# Mutating a minibinder against a cupin barrel protein

The target is a Cupin 2 conserved barrel domain-containing protein from Erysipelotrichales.

Target sequence: MDYINKNSITVDALCGRGLIRAVGKNSCFDSDKMTVGYALYRKEYGIMEPHAHAEETVIITKSVNGYVSWGNDAHHLQRTIALEEGMILHIPENEWHAFHYDEGGCVEIVFIYGQGDNCRPEDNER

Starting binder sequence: SDYDDEDDDEFLSAVVYRNEDGDYRALFRIGDDVYNVEVEQDLDDEPPYLAGIASVERDDDEVTAYLDLDDQLIEVTAN

The two are predicted to dock like this:
Amino acid sequence: MDYINKNSITVDALCGRGLIRAVGKNSCFDSDKMTVGYALYRKEYGIMEPHAHAEETVIITKSVNGYVSWGNDAHHLQRTIALEEGMILHIPENEWHAFHYDEGGCVEIVFIYGQGDNCRPEDNER
Amino acid sequence: SDYDDEDDDEFLSAVVYRNEDGDYRALFRIGDDVYNVEVEQDLDDEPPYLAGIASVERDDDEVTAYLDLDDQLIEVTAN
Repeated sequence: MDYINKNSITVDALCGRGLIRAVGKNSCFDSDKMTVGYALYRKEYGIMEPHAHAEETVIITKSVNGYVSWGNDAHHLQRTIALEEGMILHIPENEWHAFHYDEGGCVEIVFIYGQGDNCRPEDNER
Repeated sequence: SDYDDEDDDEFLSAVVYRNEDGDYRALFRIGDDVYNVEVEQDLDDEPPYLAGIASVERDDDEVTAYLDLDDQLIEVTAN
């Protein structure tokens, strides 16, 4: 059994989020079968543009005036809901989404993929 | 209950920013719709910053938003 606290993992500062890679490819613990990590949406990481990728499950671990928007178009997300701690989001493959928050707010999540990365199954080599 | 339009505008207003590719973009919400569009006009101040939504015009599938930043009005269009 392997274990680590997220506070011991280096945060990878990306555009729009801080990424804590716990399990999966290029993560603290190697796995080809699942990806698990934390994402931090805070002002210091800038603006998150809409994303689409492999099927994802998200658990909201913190929300201060946080929202998620989603849709079928990168430039127009048609749905928005407020986020609360404990919410579980199932994001279908290739559904565009973005996490937002108001000034002074933030969002933190656990993200899960059923594969070692966020690539779609058909984008992987045969 | 709340009549604080300034917080709602700041809350649901546009964010003007420069993305990783160096493009200027605006991200804003109108009701349940969130738009991410290119800012094609020159900006007086380098983003990121918040801008109020002064008005929105709809013509068929085209949405035009006029973003109010103190001394500049920024026009953005989404299809």

Every structure and outcome here reflects a computed prediction, not a laboratory measurement.

## The binder's first strands and their neighbours

Q: Is changing binder phenylalanine 11 to valine and tyrosine 17 to threonine likely to harm binding?

A: Yes, likely harmful, so the starting design remains the running best. Aromatic rings in a loop and the first strand give way to small branched side chains, perhaps removing useful packing surface. Neither design is placed reliably on the target, so contacts cannot confirm this.

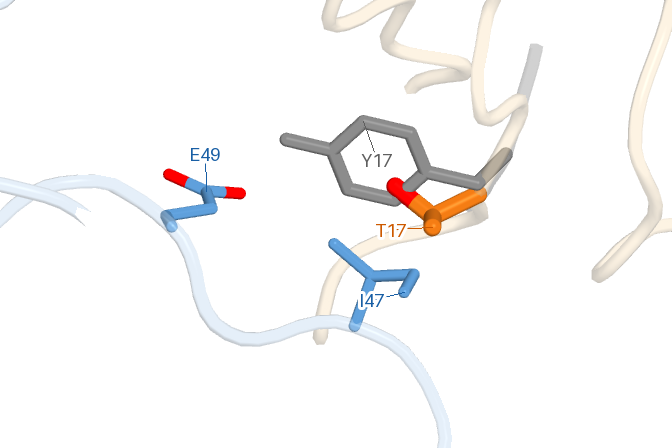
Binder tyrosine 17 to threonine, with the old side chain gray, the new one orange, and target Ile47 and Glu49 blue. Only one of the repeated predictions is pictured each time, with dashes for its possible hydrogen bonds; the text counts only contacts that most of the models share.

Q: True or false: with binder asparagine 19 to arginine and arginine 29 to leucine, predicted binding is less tight than for the running best.

A: True, it is predicted to be less tight. The first strand gains a positive charge while the second loses one. No dependable binding geometry shows which matters.

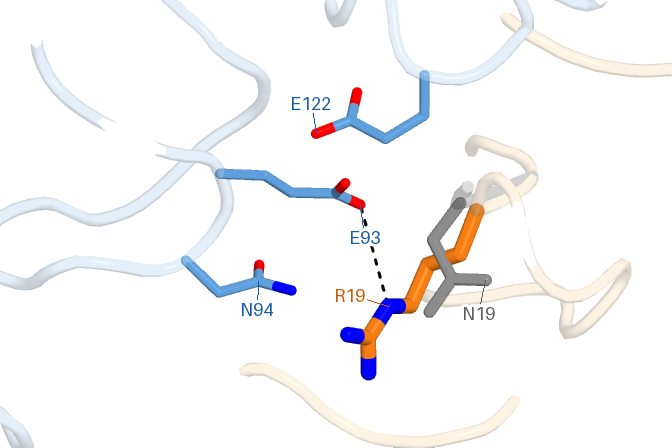
Binder asparagine 19 to arginine near target Glu93, Asn94 and Glu122, with the old binder overlaid on the new pose.

Q: What is the predicted binding consequence of binder arginine 25 to proline with asparagine 36 to aspartate?

A: Decline. Proline lacks the backbone hydrogen used in strand pairing and may disturb the second strand, while aspartate adds charge to the third strand of an already acidic binder. Both explanations are inferences without contacts to support them.

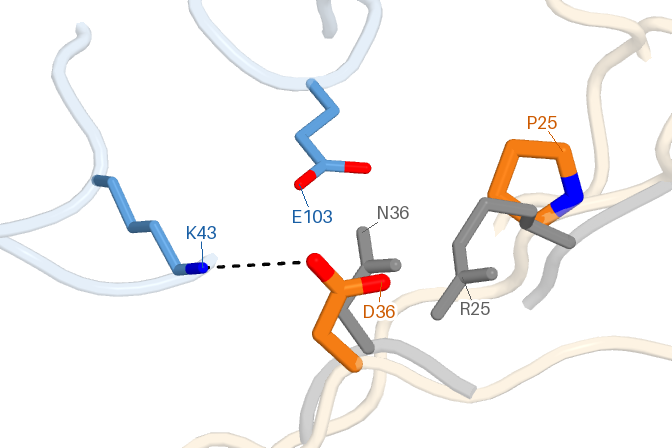
Binder arginine 25 to proline and asparagine 36 to aspartate, old binder overlaid, with target Lys43 and Glu103.

Q: Does binder valine 15 to tyrosine, with arginine 29 to leucine, strengthen predicted binding?

A: No, modelled binding gets weaker, and the placement stays uncertain. Both mutants carrying Leu29 have fared worse, hinting that the arginine is useful, although the bulky new ring on the first strand could also be responsible.

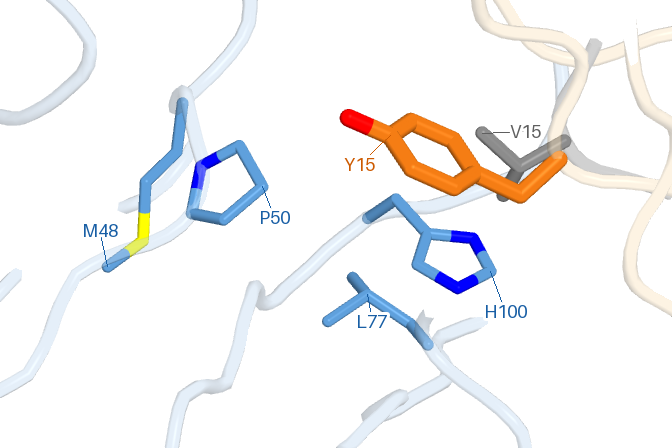
Binder valine 15 to tyrosine, old binder overlaid, with target Met48, Pro50, Leu77 and His100.

## The third strand and the loops

Q: Does binder aspartate 32 to glutamate, with aspartate 33 to proline, weaken or strengthen the modelled association?

A: The prediction is that it weakens it. The loop residue keeps its charge and grows longer, while proline constrains the start of the third strand and might hinder pairing. There are no reliable contacts to settle the cause.

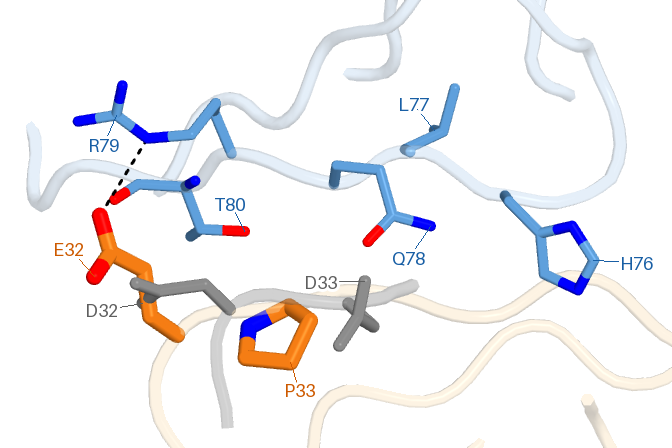
Binder aspartate 32 to glutamate and aspartate 33 to proline, beside target His76 through Thr80.

Q: Is binder glutamate 20 to lysine, with valine 34 to leucine, likely to harm binding?

A: No, likely neutral. Reversing a loop charge and enlarging a hydrophobic side chain on the third strand leaves the binder without a settled position. Neither mutation is kept.

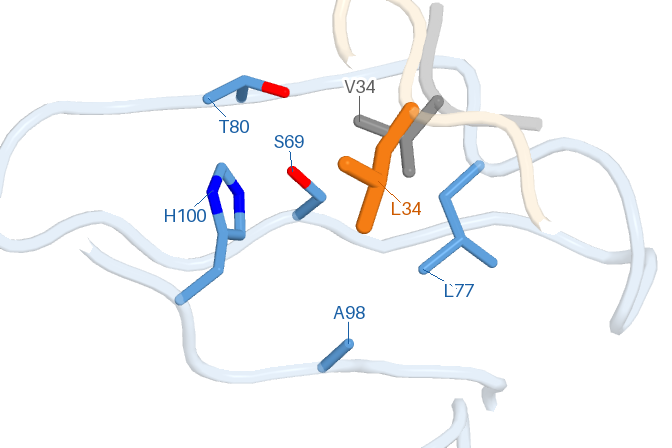
Binder valine 34 to leucine among target Ser69, Leu77, Thr80, Ala98 and His100.

Q: True or false: binder aspartate 33 to tryptophan, with tyrosine 35 to serine, is expected to loosen binding relative to the running best.

A: True, looser binding is expected. The third strand trades an acid for a large ring and loses another ring two residues along. With the docking unresolved, either change could be the costly one.

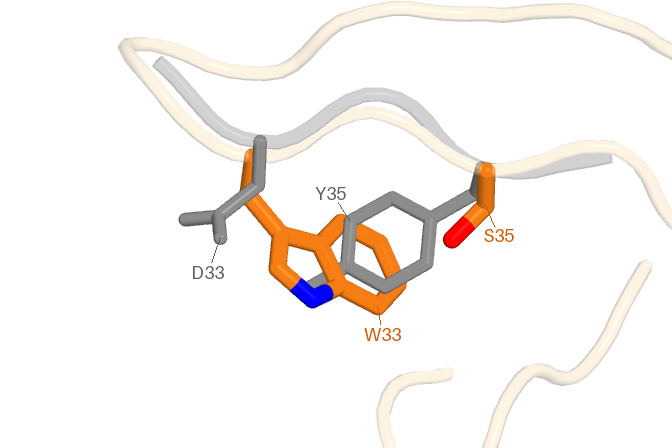
Binder aspartate 33 to tryptophan and tyrosine 35 to serine, old binder overlaid, with no target residue close enough to draw.

Q: Which verdict describes the predicted effect on binding of binder glutamate 10 to arginine with phenylalanine 11 to tyrosine?

A: None. One loop residue reverses its charge and its neighbour gains a hydroxyl, but no trustworthy interface appears. The running best is unchanged.

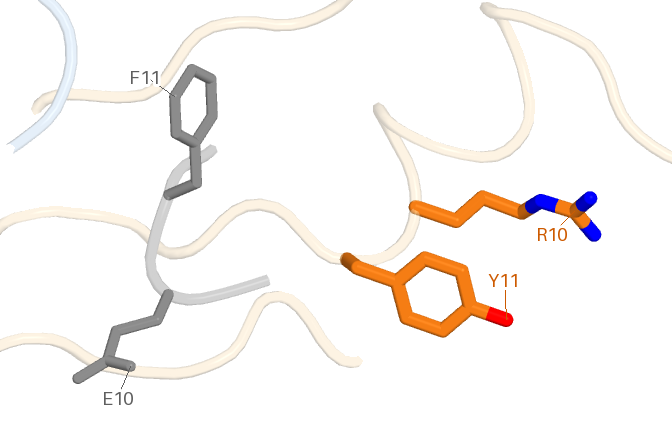
Binder glutamate 10 to arginine and phenylalanine 11 to tyrosine, old binder overlaid, with no target residue within drawing range.

Q: Does binder aspartate 32 to histidine, with aspartate 33 to leucine, strengthen predicted binding?

A: No, predicted binding gets weaker. Two negative charges disappear where the loop enters the third strand, so simply making this binder less acidic seems insufficient. Contacts offer no explanation.

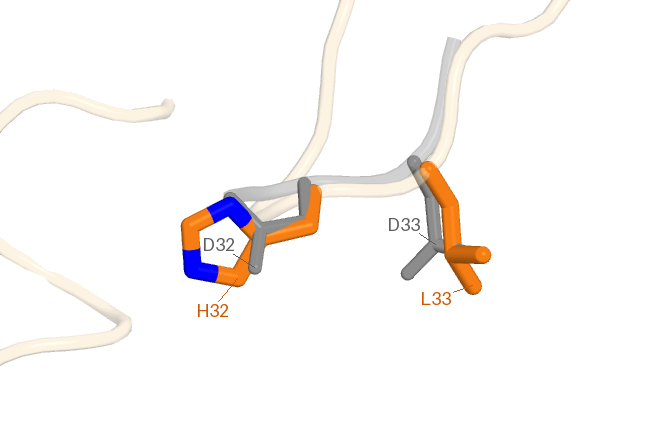
Binder aspartate 32 to histidine and aspartate 33 to leucine, old binder overlaid, with no target residue near enough to show.

## Across the binder's sheet

Q: Does binder leucine 27 to phenylalanine, with aspartate 33 to phenylalanine, weaken or strengthen the computed association?

A: It weakens the computed association. The second and third strands each gain a ring, and the binding geometry remains unclear. Every replacement of binder Asp33 so far accompanies a decline, suggesting a preference for a small polar residue, though none is tested alone.

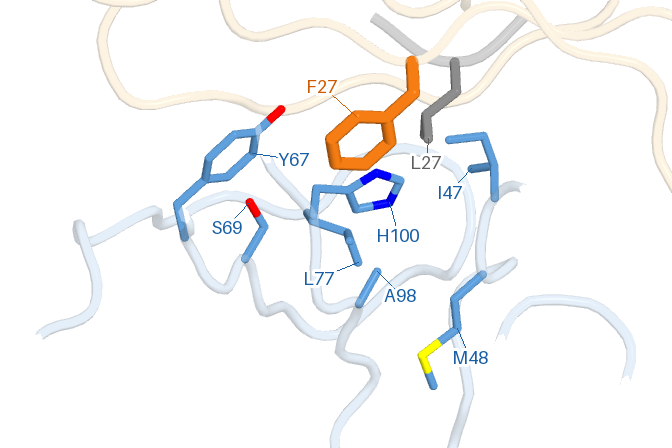
Binder leucine 27 to phenylalanine among target Ile47, Met48, Tyr67, Ser69, Leu77, Ala98 and His100.

Q: Is binder phenylalanine 11 to valine, with valine 34 to alanine, likely to be harmful to binding?

A: No, likely neutral, and the pair is dropped. Where the running best has no dependable contacts, binder Ala34 forms a backbone-to-backbone hydrogen bond with target Leu77, while binder Val11 makes no consistent contact. Such a bond suggests strand pairing and needs no particular side chain.

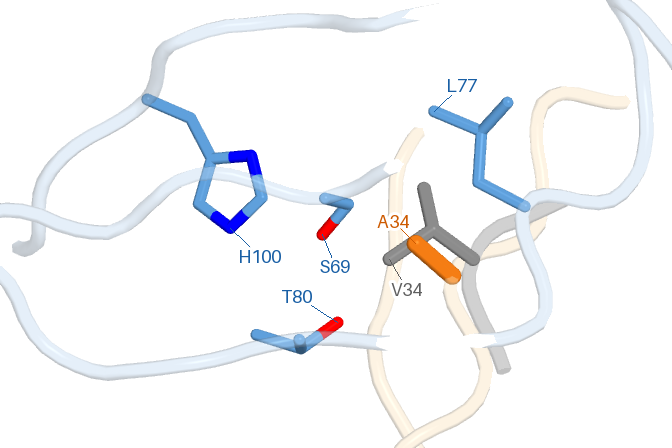
Binder valine 34 to alanine with target Ser69, Leu77, Thr80 and His100.

Q: True or false: with binder leucine 27 to alanine and asparagine 36 to aspartate, modelled binding is less tight than for the running best.

A: True, modelled binding is less tight. The second strand loses hydrophobic bulk and the third gains an acid. Both mutants with Asp36 have declined, but without a reliable pose or a single mutation the cause stays open.

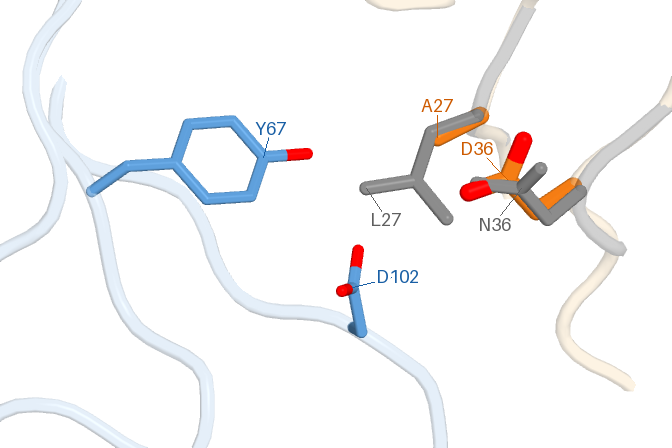
Binder leucine 27 to alanine and asparagine 36 to aspartate, old binder overlaid, with target Tyr67 and Asp102.

Q: How does predicted binding respond to binder tyrosine 17 to arginine with glutamate 20 to tryptophan?

A: Decline. A flexible cation replaces the first strand's ring, and a loop acid becomes a large aromatic. No firm contacts explain it, but losing binder Tyr17 again coincides with a worse result.

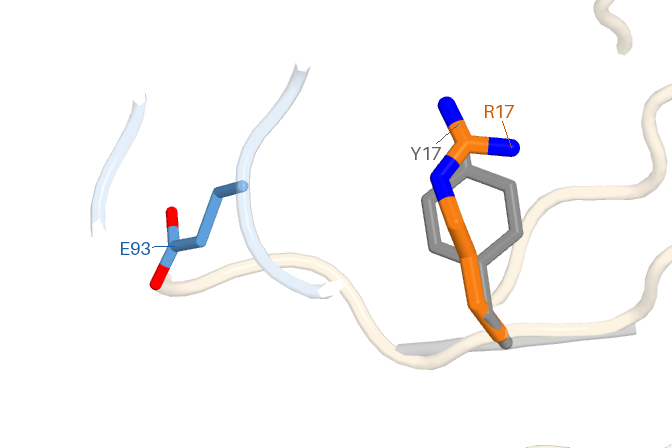
Binder tyrosine 17 to arginine, old binder overlaid, near target Glu93.

Q: Does binder arginine 29 to histidine, with valine 34 to serine, strengthen expected binding?

A: No, binding is expected to weaken. The second strand loses a long cation and the third gains a small polar group, with no clear docking. Position 34 has tolerated leucine and alanine, so suspicion leans toward losing Arg29, although serine's polarity could also matter.

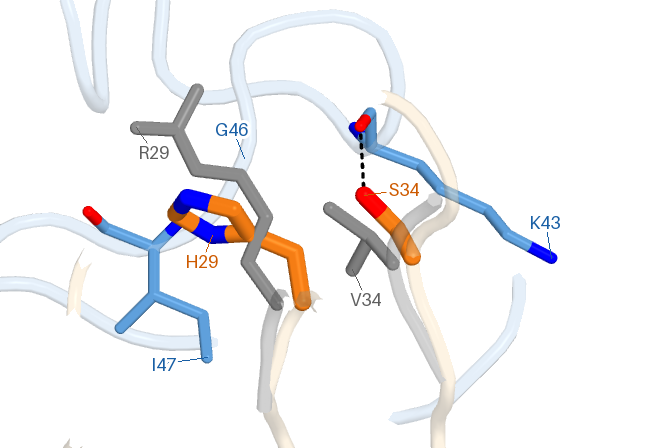
Binder arginine 29 to histidine and valine 34 to serine, old binder overlaid, with target Lys43, Gly46 and Ile47.

## The fourth strand and the wider binding face

Q: Does binder valine 34 to tryptophan, with leucine 50 to tyrosine, weaken or strengthen the predicted association?

A: It is predicted to do neither. Adding aromatic bulk to the third and fourth strands does not settle the binder on the target, and neither mutation is retained.

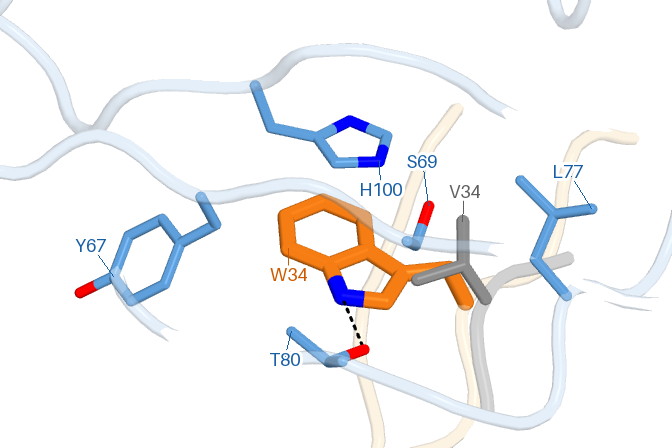
Binder valine 34 to tryptophan among target Tyr67, Ser69, Leu77, Thr80 and His100.

Q: Is binder phenylalanine 11 to glycine, with arginine 25 to glycine, likely to harm binding?

A: No, likely neutral, and the starting design is still the running best. Two large side chains vanish, from a loop and the second strand. Neither design has a well-defined interface, so there may be little to lose.

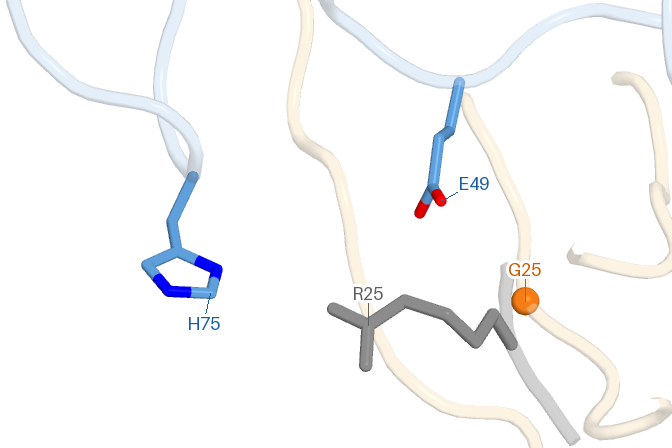
Binder arginine 25 to glycine with target Glu49 and His75.

Q: True or false: with binder asparagine 36 to leucine and tyrosine 49 to serine, predicted binding is less tight than for the running best.

A: False; it is predicted to be far tighter, and this mutant becomes the running best. The previously unplaced binder now has a defined pose. Its Leu36, on the third strand, rests against target His75 and hydrogen bonds to it, backbone to backbone. Its Ser49, on the fourth strand, has no persistent target contact.

Leucine suits a strand better than asparagine or aspartate does, and its nonpolar surface may shelter the backbone pairing. Removing the tyrosine could help indirectly, however, so the credit belongs to the pair.

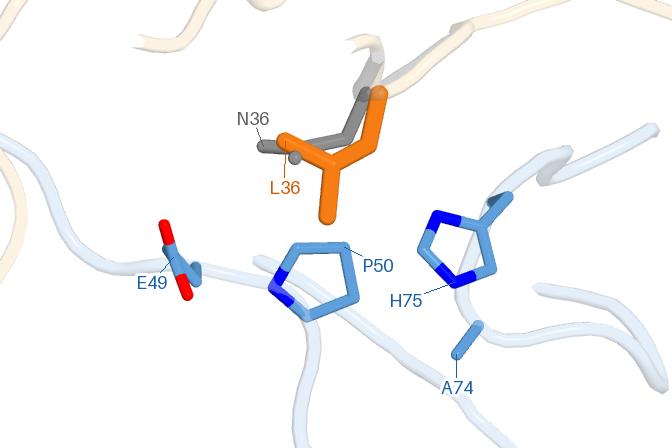
Binder asparagine 36 to leucine with target Glu49, Pro50, Ala74 and His75.

Q: What is the predicted binding consequence of binder arginine 25 to serine with tyrosine 35 to phenylalanine?

A: Decline. It is a large one, and neither mutation is kept. Binder Arg25 forms a salt bridge with target Glu49, which the short, neutral serine only grazes. Binder Phe35 still lies against target His76 but loses the hydrogen bond that tyrosine makes. Elsewhere, binder Leu50 loses contact with target Glu103.

The two polar links probably help hold the pose, though their shares cannot be separated. Glycine at position 25 may have been tolerated earlier because there was no stable salt bridge to break.

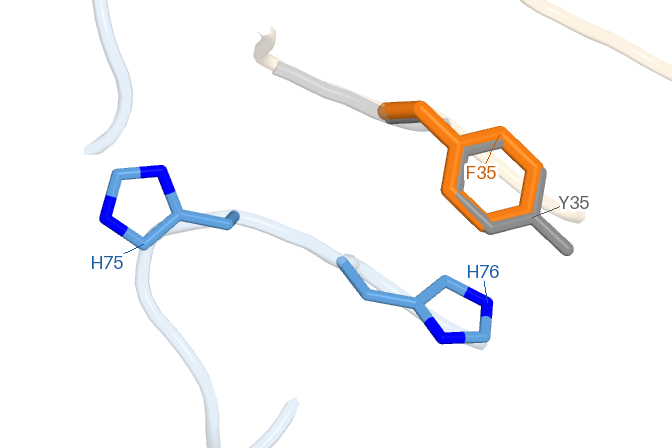
Binder tyrosine 35 to phenylalanine beside target His75 and His76.

Q: Does binder phenylalanine 11 to lysine, with leucine 50 to tryptophan, strengthen predicted binding?

A: Yes, predicted binding strengthens greatly, and both mutations join the running best. Binder Phe11 leans on target Tyr67, whereas Lys11 forms a salt bridge with target Asp102. Binder Leu50 touches only target Glu103, whereas Trp50 spreads across target Lys43, Ile47, Tyr101, Asp102 and Glu103 and hydrogen bonds to the Tyr101 backbone. Binder Pro48 also gains contact with target Lys43 and Ile47.

Tryptophan's broad ring and hydrogen bond donor plausibly suit this mixed polar and nonpolar patch, and lysine complements its acidity. Tyrosine at position 50 brought no gain earlier, but in a binder that lacked a settled pose. Neither new mutation is tested alone.

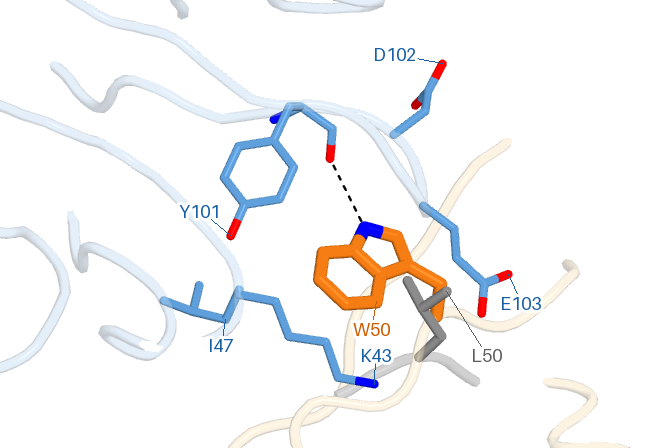
Binder leucine 50 to tryptophan with target Lys43, Ile47, Tyr101, Asp102 and Glu103.

## The whole interface

The overall best design carries phenylalanine 11 to lysine, asparagine 36 to leucine, tyrosine 49 to serine and leucine 50 to tryptophan. It is predicted to bind far better than the start, with a confidently modelled interface.

Final binder sequence: SDYDDEDDDEKLSAVVYRNEDGDYRALFRIGDDVYLVEVEQDLDDEPPSWAGIASVERDDDEVTAYLDLDDQLIEVTAN

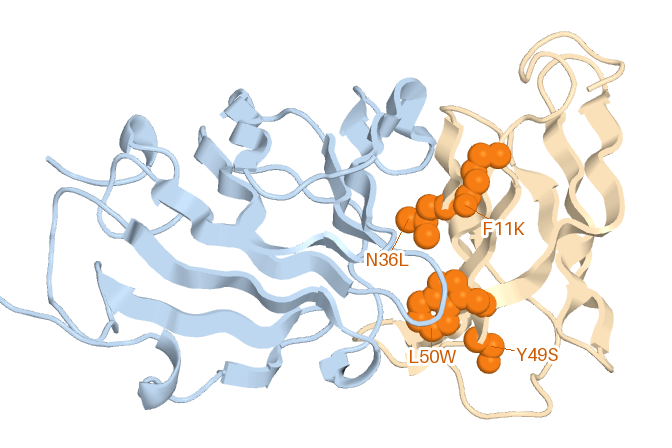
The final complex, with the target pale blue, the binder pale orange and side chains that differ from the start as orange spheres.

The predictions favor a binder whose third strand and preceding loop pair with the target's backbone: binder Asp32, Val34 and Leu36 bond to target Arg79, Leu77 and His75, respectively. Nonpolar leucine appears to suit position 36. Between these anchors, binder Asp33 hydrogen bonds to target His76 and binder Tyr35 lies against it.

They also favor a large aromatic with a hydrogen bond donor at binder position 50, and positive charges placed opposite target acids, with binder Lys11 at target Asp102 and binder Arg25 at target Glu49. Further packing comes from the binder's aromatic Tyr17 against target Ile47 and Glu49, its aliphatic Leu27 against target Pro50 and His100, and its long Arg29 against target Tyr67 and Thr80.

The clearest thing to avoid in the binder is losing the Arg25 charge and the Tyr35 hydroxyl together. The predictions also disfavor proline in the strands, aspartate at position 36, and the replacements tried for Tyr17, Leu27, Arg29 and Asp33. These warnings are more tentative, since they come from paired mutations in binders with uncertain poses.